A phenylalanine on a helix near the end of the chain is the most distinctive residue of this site: an aromatic ring on a surface otherwise crowded with glutamates and lysines. The target is a helix-turn-helix transcriptional regulator from Bacteroidota, and the binder is a nanobody, a single antibody domain that makes contact mostly through three loops, CDR1 to CDR3. Structures and binding effects here are computed, not measured.

Target: MEKEVLLKNLGERIRKIREQKGITQKQLAHTIGKDQQSVQRLETGRVNPSVYYLYEIAKGLEIEVEFLLAMS

Starting binder: EVQLVESGGGLVQPGGSLRLSCAASGRTDGLSAMGWYRQAPGKGRELVAGILSSGDLKGYADSVKGRFTISRDNAKNTLYLQMNSLRPEDTAVYYCAFNVRLRGGPIGALTRYWGQGTLVTVSS

This is the structural model for those sequences.
Amino acid sequence: MEKEVLLKNLGERIRKIREQKGITQKQLAHTIGKDQQSVQRLETGRVNPSVYYLYEIAKGLEIEVEFLLAMS
Amino acid sequence: EVQLVESGGGLVQPGGSLRLSCAASGRTDGLSAMGWYRQAPGKGRELVAGILSSGDLKGYADSVKGRFTISRDNAKNTLYLQMNSLRPEDTAVYYCAFNVRLRGGPIGALTRYWGQGTLVTVSS
């Protein structure tokens, strides 16, 4: 799988989970000490996140990181 | 506190099907997500399938996609795993888990509750 495709798929999954929980990009970013633009770049596949950044996102979404990575 | 009881495990031939159930009791306010995990002998516990408490967004391990389906019945407070086309490598103890937000805890703080496990053996 190409890196760009993987990052877009990951970003889309993060967006879907966030939207299902009814929180905005700004709210998620604030929870984890980031700005909205950082979350936006992640959700649009423009960032290759660190492992730690993914753990921060999972914590902010109140899910385990393994669920974040378990794409359907 | 939440108590979880799995059932539905057993011995089945390859290609067979089983349906696991996880009955939950106790306080589930703050429930964030639910899932099925499995642990084969000599291996670590791995996520098999998960579902959000809000909406119906699901996720599966690659090894079970297309064969397993996670679902829930909110009226019965029960989580299910339908396992079809079972293979010997699916042999494991299966656990359900509920992730519950701690009221009054730090933002993002979760308590994970586990069931006792139910054994699934796939063998000819």

Numbering is sequential along each chain. The phenylalanine is Phe67 of the target. In the starting model, binder Leu52 and Leu57 (CDR2) cover the greasy patch around target Ile17, while Arg101 and Arg112 (CDR3) form salt bridges with the target's glutamates. Each variant below is compared with the working design, the best so far.

## Variant 1: positions 50 and 51

The substitutions are p.Gly50Asp/p.Ile51Leu, both in CDR2. The variant is strongly disfavored by the calculation, and the working design stays. Gly50 and Ile51 only graze target Phe67, and the model finds no reliable placement for the variant, so its new contacts can't be read. Glycine has no side chain, so aspartate may simply need room that isn't there.

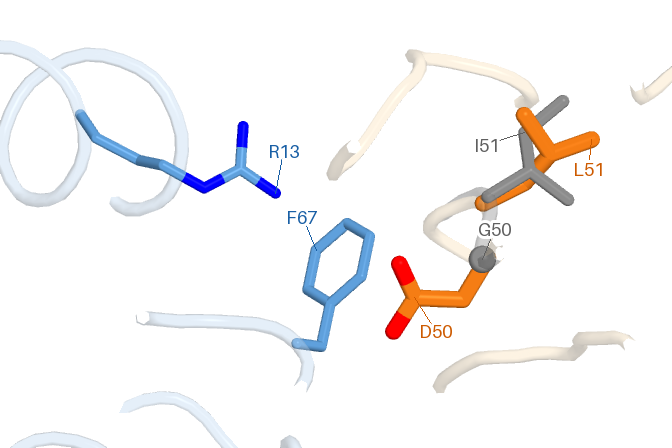
p.Gly50Asp/p.Ile51Leu near target Arg13 and Phe67, with the old side chains in gray, the new ones in orange and the target in blue. Throughout, dashed lines are the polar contacts of just the one model drawn; some don't hold up in repeat predictions, and the text doesn't count them.

## Variant 2: positions 52, 55 and 108

Here p.Leu52Tyr/p.Gly55Tyr alter CDR2 and p.Gly108Ser alters CDR3. This is expected to be a much weaker binder and is set aside. Leu52 packs against target Ile17, Gln20 and Phe67; Gly55 lightly touches Gln20, and Gly108 lightly touches Lys59 and Glu62. No dependable pose emerges. Two bulky tyrosines in one loop may crowd it, though the trio can't be separated.

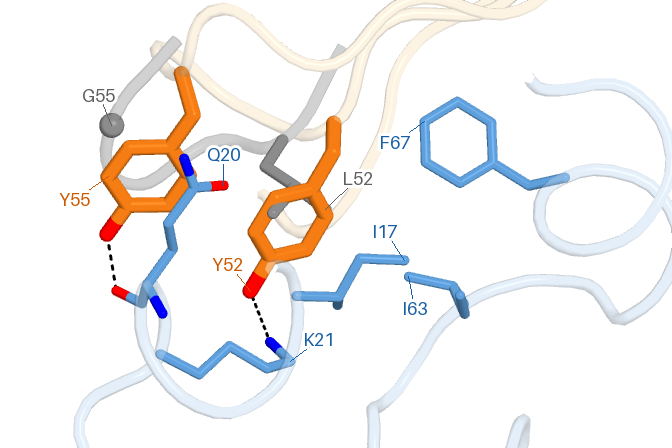
p.Leu52Tyr/p.Gly55Tyr beside target Ile17, Gln20 and Phe67.

## Variant 3: positions 50, 52 and 99

The set is p.Gly50Phe/p.Leu52Tyr in CDR2 and p.Asn99Lys in CDR3. By the model, it is far less likely to bind, so nothing is carried forward. Gly50 and Leu52 both meet target Phe67, and Asn99 brushes Glu64. Lysine would suit Glu64 by charge, so the added bulk in CDR2 is the likelier problem, but without a trustworthy pose that is only an inference.

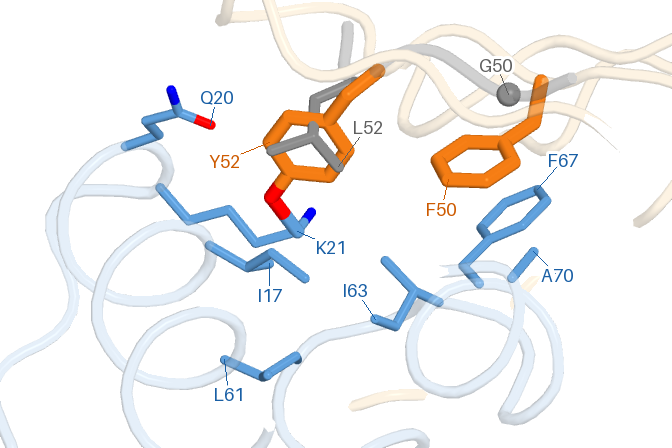
p.Gly50Phe/p.Leu52Tyr near target Ile17, Gln20 and Phe67.

## Variant 4: positions 58, 59 and 107

The substitutions are p.Lys58Asp/p.Gly59Ser at the end of CDR2 and p.Ile107Leu in CDR3. The calculation disfavors them heavily, and the working design is unchanged. Lys58 hydrogen-bonds to target Arg13 through its backbone, Gly59 skims Arg13, Phe67 and Ala70, and Ile107 packs on Thr31. None of these contacts explains so large a drop, and the variant has no pose firm enough to interpret.

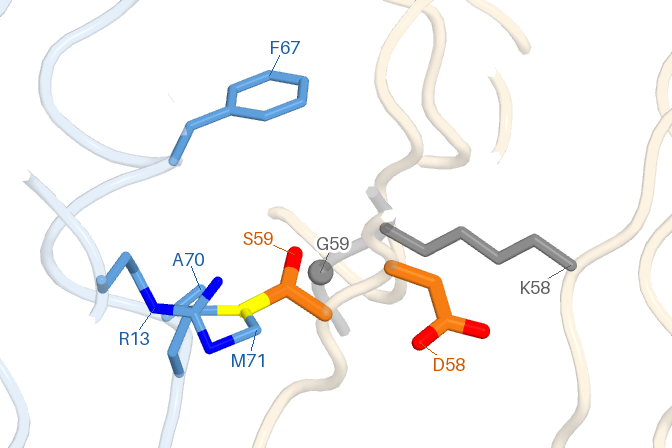
p.Lys58Asp/p.Gly59Ser near target Arg13, Phe67 and Ala70.

## Variant 5: positions 57 and 112

This variant carries p.Leu57Arg in CDR2 and p.Arg112Lys in CDR3. A much weaker binder is expected, and the working design holds. Leu57 packs on target Lys16, Ile17 and Gln20; Arg112 forms salt bridges with Glu64 and Glu66. The new interface can't be modelled with confidence. Since lysine keeps the positive charge at 112, the arginine placed beside Lys16 and Ile17 is the more plausible culprit.

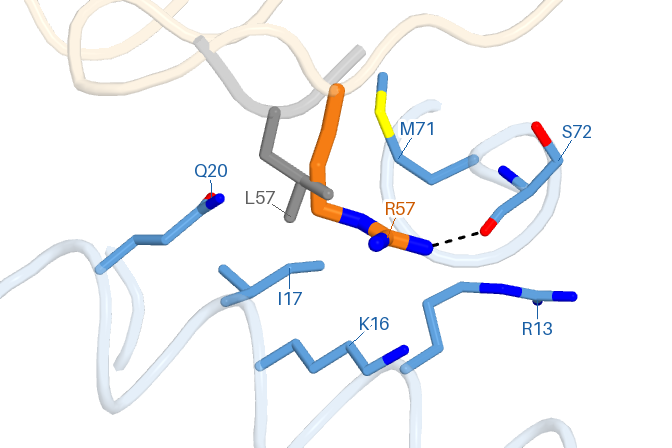
p.Leu57Arg near target Lys16, Ile17 and Gln20.

## Variant 6: positions 50, 52 and 110

Three substitutions come together: p.Gly50Ser/p.Leu52Tyr in CDR2 and p.Leu110Ile in CDR3. Binding is far less likely, by the model, and the variant is dropped. Leu110 packs on target Glu62 and Ile63, while Leu52 covers Ile17, Gln20 and Phe67. Isoleucine is as greasy as leucine but differently shaped. With no settled pose, the fault can't be assigned to any one of the three.

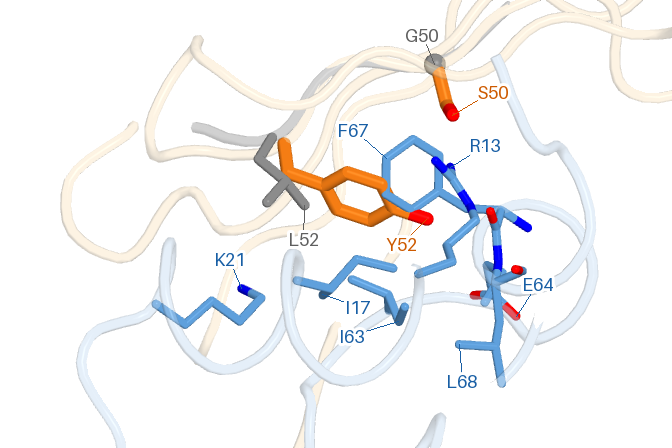
p.Gly50Ser/p.Leu52Tyr laid onto the earlier design's pose, near target Ile17, Lys21 and Phe67.

## Variant 7: positions 52, 54 and 55

All three substitutions, p.Leu52Phe/p.Ser54Thr/p.Gly55Ser, fall in CDR2. The result is strongly disfavored by the calculation and is not kept. Leu52 is the greasy contact to target Ile17 and Phe67, and the side chain of Ser54 hydrogen-bonds to the backbone of Gln20. Threonine keeps the hydroxyl, so the larger phenylalanine may be the harder change to fit, but the pose is too uncertain to show it.

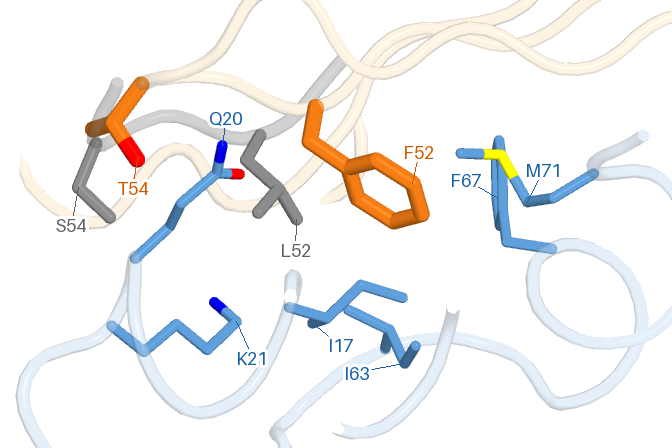
p.Leu52Phe/p.Ser54Thr near target Ile17, Gln20 and Phe67.

## Variant 8: positions 31, 54 and 103

The edits are p.Leu31Ile in CDR1, p.Ser54Pro in CDR2 and p.Arg103Ser in CDR3. This is expected to be a weaker binder, and the working design remains. Positions 31 and 103 have no steady target contact before or after. Pro54 only grazes target Gln20, and the backbone hydrogen bonds from Asp56 to Gln20 and from Lys58 to Arg13 vanish. Proline's stiff backbone may disturb the loop around it.

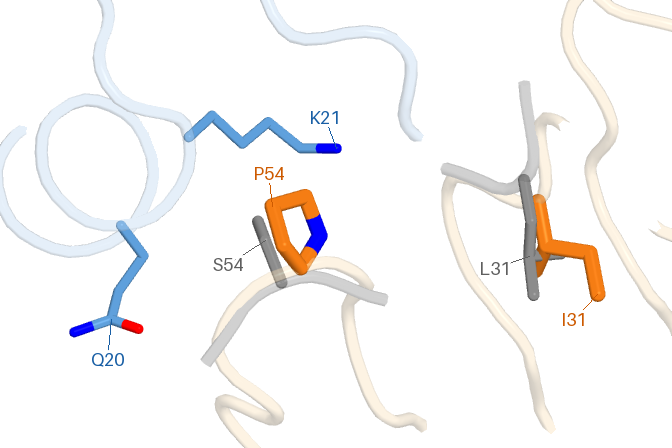
p.Leu31Ile/p.Ser54Pro near target Gln20 and Lys21.

## Variant 9: positions 32, 54 and 57

This one combines p.Ser32Thr in CDR1 with p.Ser54Val/p.Leu57Val in CDR2. It is favored by the calculation and becomes the working design. Thr32 keeps its side-chain hydrogen bond to the backbone of target Glu62 but loses the one to Lys21. Val54 gives up the hydrogen bond to Gln20. Val57 still packs on Lys16, Ile17 and Gln20, and its backbone now hydrogen-bonds to Gln20. Valine is smaller than leucine yet still greasy, which probably suits this patch.

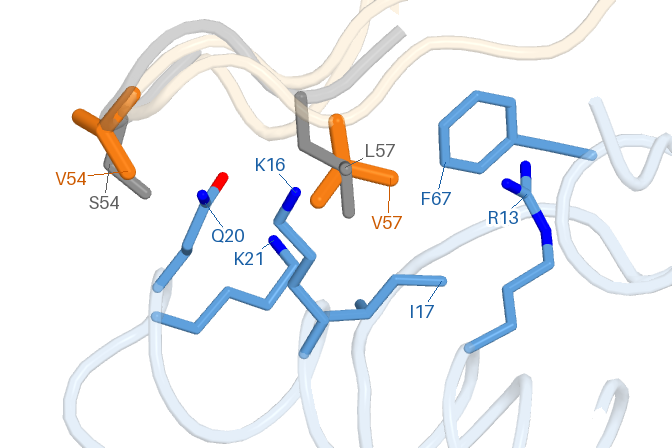
p.Ser54Val/p.Leu57Val near target Lys16, Ile17, Gln20 and Lys21.

## Variant 10: positions 58, 101 and 112

The substitutions are p.Lys58Arg in CDR2 and p.Arg101Ser/p.Arg112Lys in CDR3. By the model, the variant is much less likely to bind, so the working design stands. Arg58 keeps the backbone hydrogen bond to target Arg13, and Lys112 keeps its salt bridges to Glu64 and Glu66 but not the packing on Glu64. Ser101 replaces a salt bridge to Glu62 with a hydrogen bond. That lost charge may contribute, though the contacts don't account for the full size of the drop.

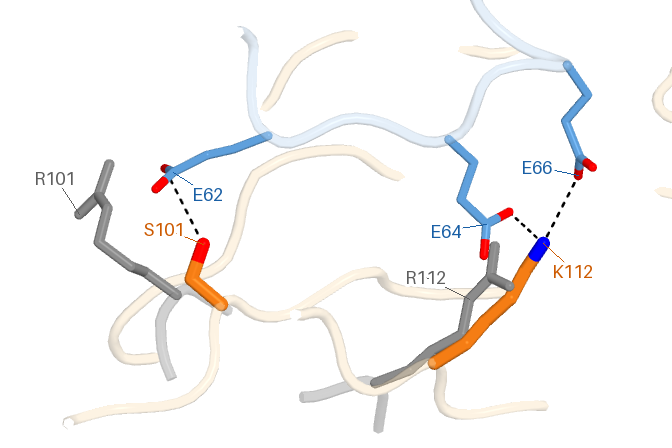
p.Arg101Ser/p.Arg112Lys near target Glu62, Glu64 and Glu66.

## Variant 11: positions 33 and 56

Here p.Ala33Val changes CDR1 and p.Asp56Thr changes CDR2. A stronger binder is expected, and both substitutions are carried forward. Ala33 merely touches target Ile63, whereas Val33 packs on Ile63 and Phe67. Thr56 retains both hydrogen bonds to Gln20, one from its backbone and one from its side chain. The extra greasy surface at 33 is a likely source of the gain, but the two changes are not tested apart.

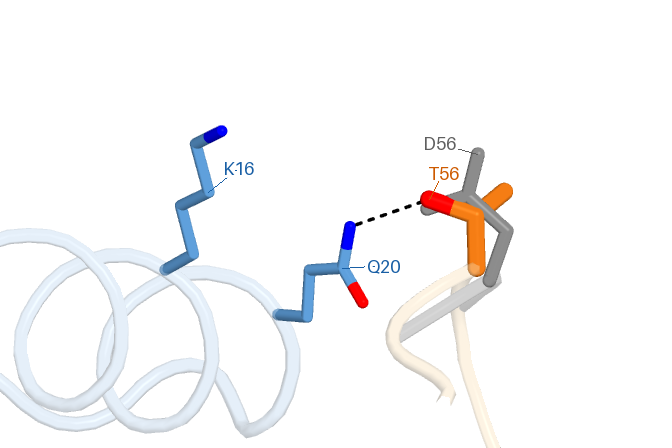
p.Asp56Thr near target Lys16 and Gln20.

## Variant 12: positions 51 and 52

Both substitutions, p.Ile51Met/p.Leu52Ile, lie in CDR2. The calculation disfavors the pair, and the working design is retained. Met51 grazes target Phe67 just as Ile51 does. Ile52 still packs on Phe67 but no longer on Ile17, and Val54 loses its packing on Lys21. Isoleucine's different shape probably fills the patch less well than leucine's.

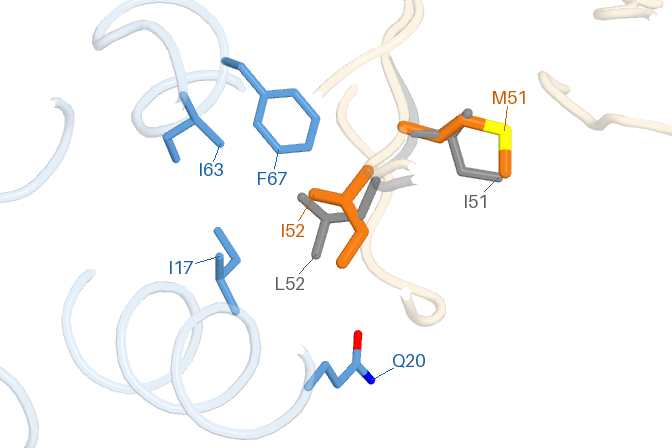
p.Ile51Met/p.Leu52Ile near target Ile17 and Phe67.

## Variant 13: positions 32, 33 and 50

The set is p.Thr32Pro/p.Val33Thr in CDR1 and p.Gly50Ala in CDR2. It is expected to bind far more weakly and is discarded. Thr32 hydrogen-bonds to the backbone of target Glu62, Val33 packs on Ile63 and Phe67, and Gly50 touches Phe67. No convincing pose replaces these. Proline's side chain cannot form a hydrogen bond, which may matter here, but the effects are not separable.

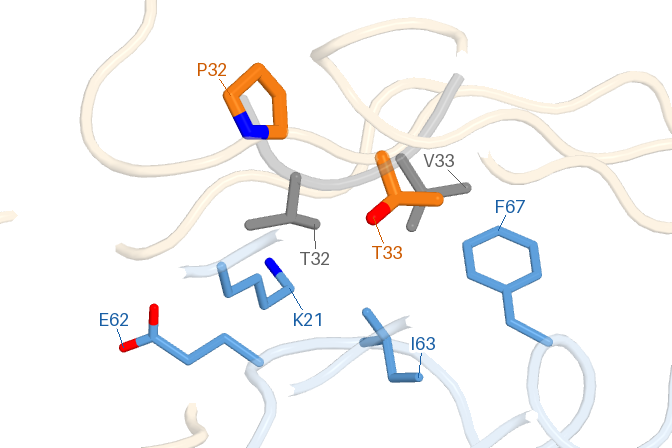
p.Thr32Pro/p.Val33Thr near target Glu62, Ile63 and Phe67.

## Variant 14: positions 99, 101 and 107

All in CDR3, the substitutions are p.Asn99Thr/p.Arg101Lys/p.Ile107Val. The variant is more likely to bind, by the model, and is the new working design. Asn99 only brushes target Glu64; Thr99 packs on it and hydrogen-bonds to it. Lys101 preserves the salt bridge to Glu62, and Val107 keeps a light touch on Thr31 and Lys59. Thr32 also regains a hydrogen bond to Lys21. The firmer hold on Glu64 plausibly helps.

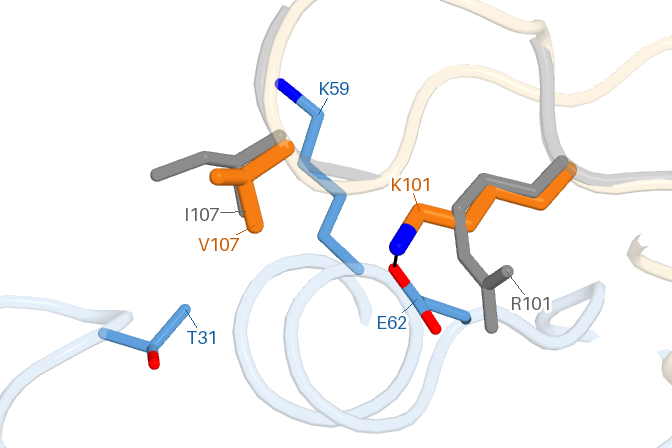
p.Arg101Lys/p.Ile107Val near target Thr31, Lys59 and Glu62.

## Variant 15: positions 54, 99 and 112

This variant joins p.Val54Ile in CDR2 to p.Thr99Ser/p.Arg112Lys in CDR3. The calculation sees essentially no change, and the working design is kept. Ile54 packs on target Lys21, where Val54 only skims it. Ser99 keeps the hydrogen bond to Glu64 but not the packing, and Lys112 holds both its salt bridges and its packing. Like charge and polarity in CDR3 may explain the even result.

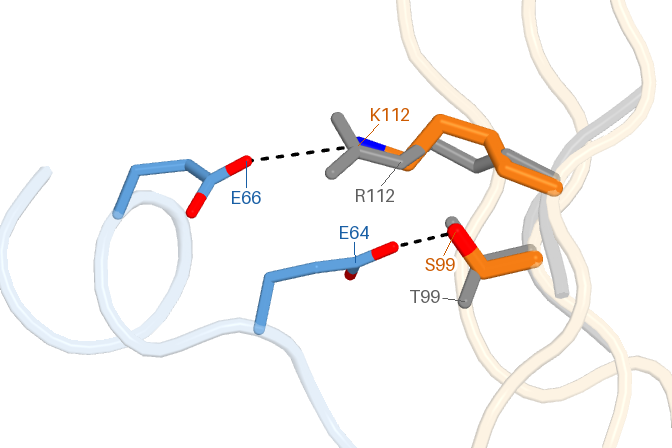
p.Thr99Ser/p.Arg112Lys near target Glu64 and Glu66.

## Variant 16: positions 54 and 105

The substitutions are p.Val54Ser in CDR2 and p.Gly105Ala in CDR3. The variant is expected to bind about as well as the working design, which is not replaced. Ser54 lightly touches target Gln20 and loses the slight contact with Lys21; position 105 has no steady contact either way. With so little contact at stake, a flat result is unsurprising.

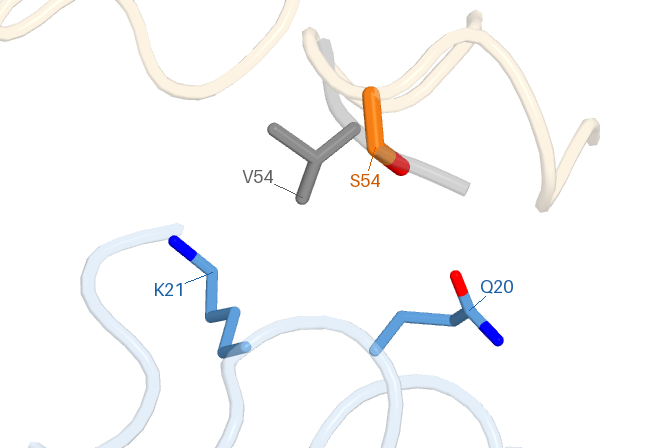
p.Val54Ser near target Gln20 and Lys21.

## The best design

The design from variant 14 is the overall best, and the model expects it to be a much stronger binder than the start. It carries p.Ser32Thr/p.Ala33Val/p.Ser54Val/p.Asp56Thr/p.Leu57Val/p.Asn99Thr/p.Arg101Lys/p.Ile107Val.

Final binder: EVQLVESGGGLVQPGGSLRLSCAASGRTDGLTVMGWYRQAPGKGRELVAGILSVGTVKGYADSVKGRFTISRDNAKNTLYLQMNSLRPEDTAVYYCAFTVKLRGGPVGALTRYWGQGTLVTVSS

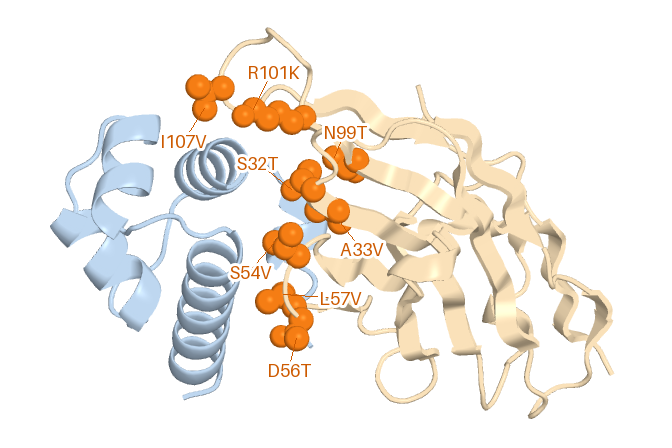
The whole final complex, with the target in pale blue, the binder in pale orange and the side chains that differ from the start as orange spheres.

## What this target wants from a binder

The predictions favor a greasy center with positive charge beside it. Around target Ile17, Ile63 and Phe67, they favor leucine at 52 and valine at 33 and 57. Tyrosine, phenylalanine and isoleucine at 52 all fare worse, though always alongside other changes. Glycine at 50 looks worth keeping: aspartate, phenylalanine, serine and alanine each appear only in strongly disfavored sets.

Toward target Glu62, Glu64 and Glu66, position 101 calls for a positive side chain, and lysine serves there. Position 112 also carries a salt-bridging positive charge; lysine there appears in both poor and neutral sets, so arginine is the safer choice. A small hydroxyl side chain suits 99, and threonine at 32 reaches Lys21 and the backbone of Glu62.

Threonine at 56 holds Gln20, and the backbone at 58 holds Arg13. Position 54 is forgiving of valine, isoleucine or serine, but proline there comes with a weaker prediction. What to avoid, then, is bulk at 50, a charge at 57 and the loss of positive charge at 101, bearing in mind that none of these was tested alone.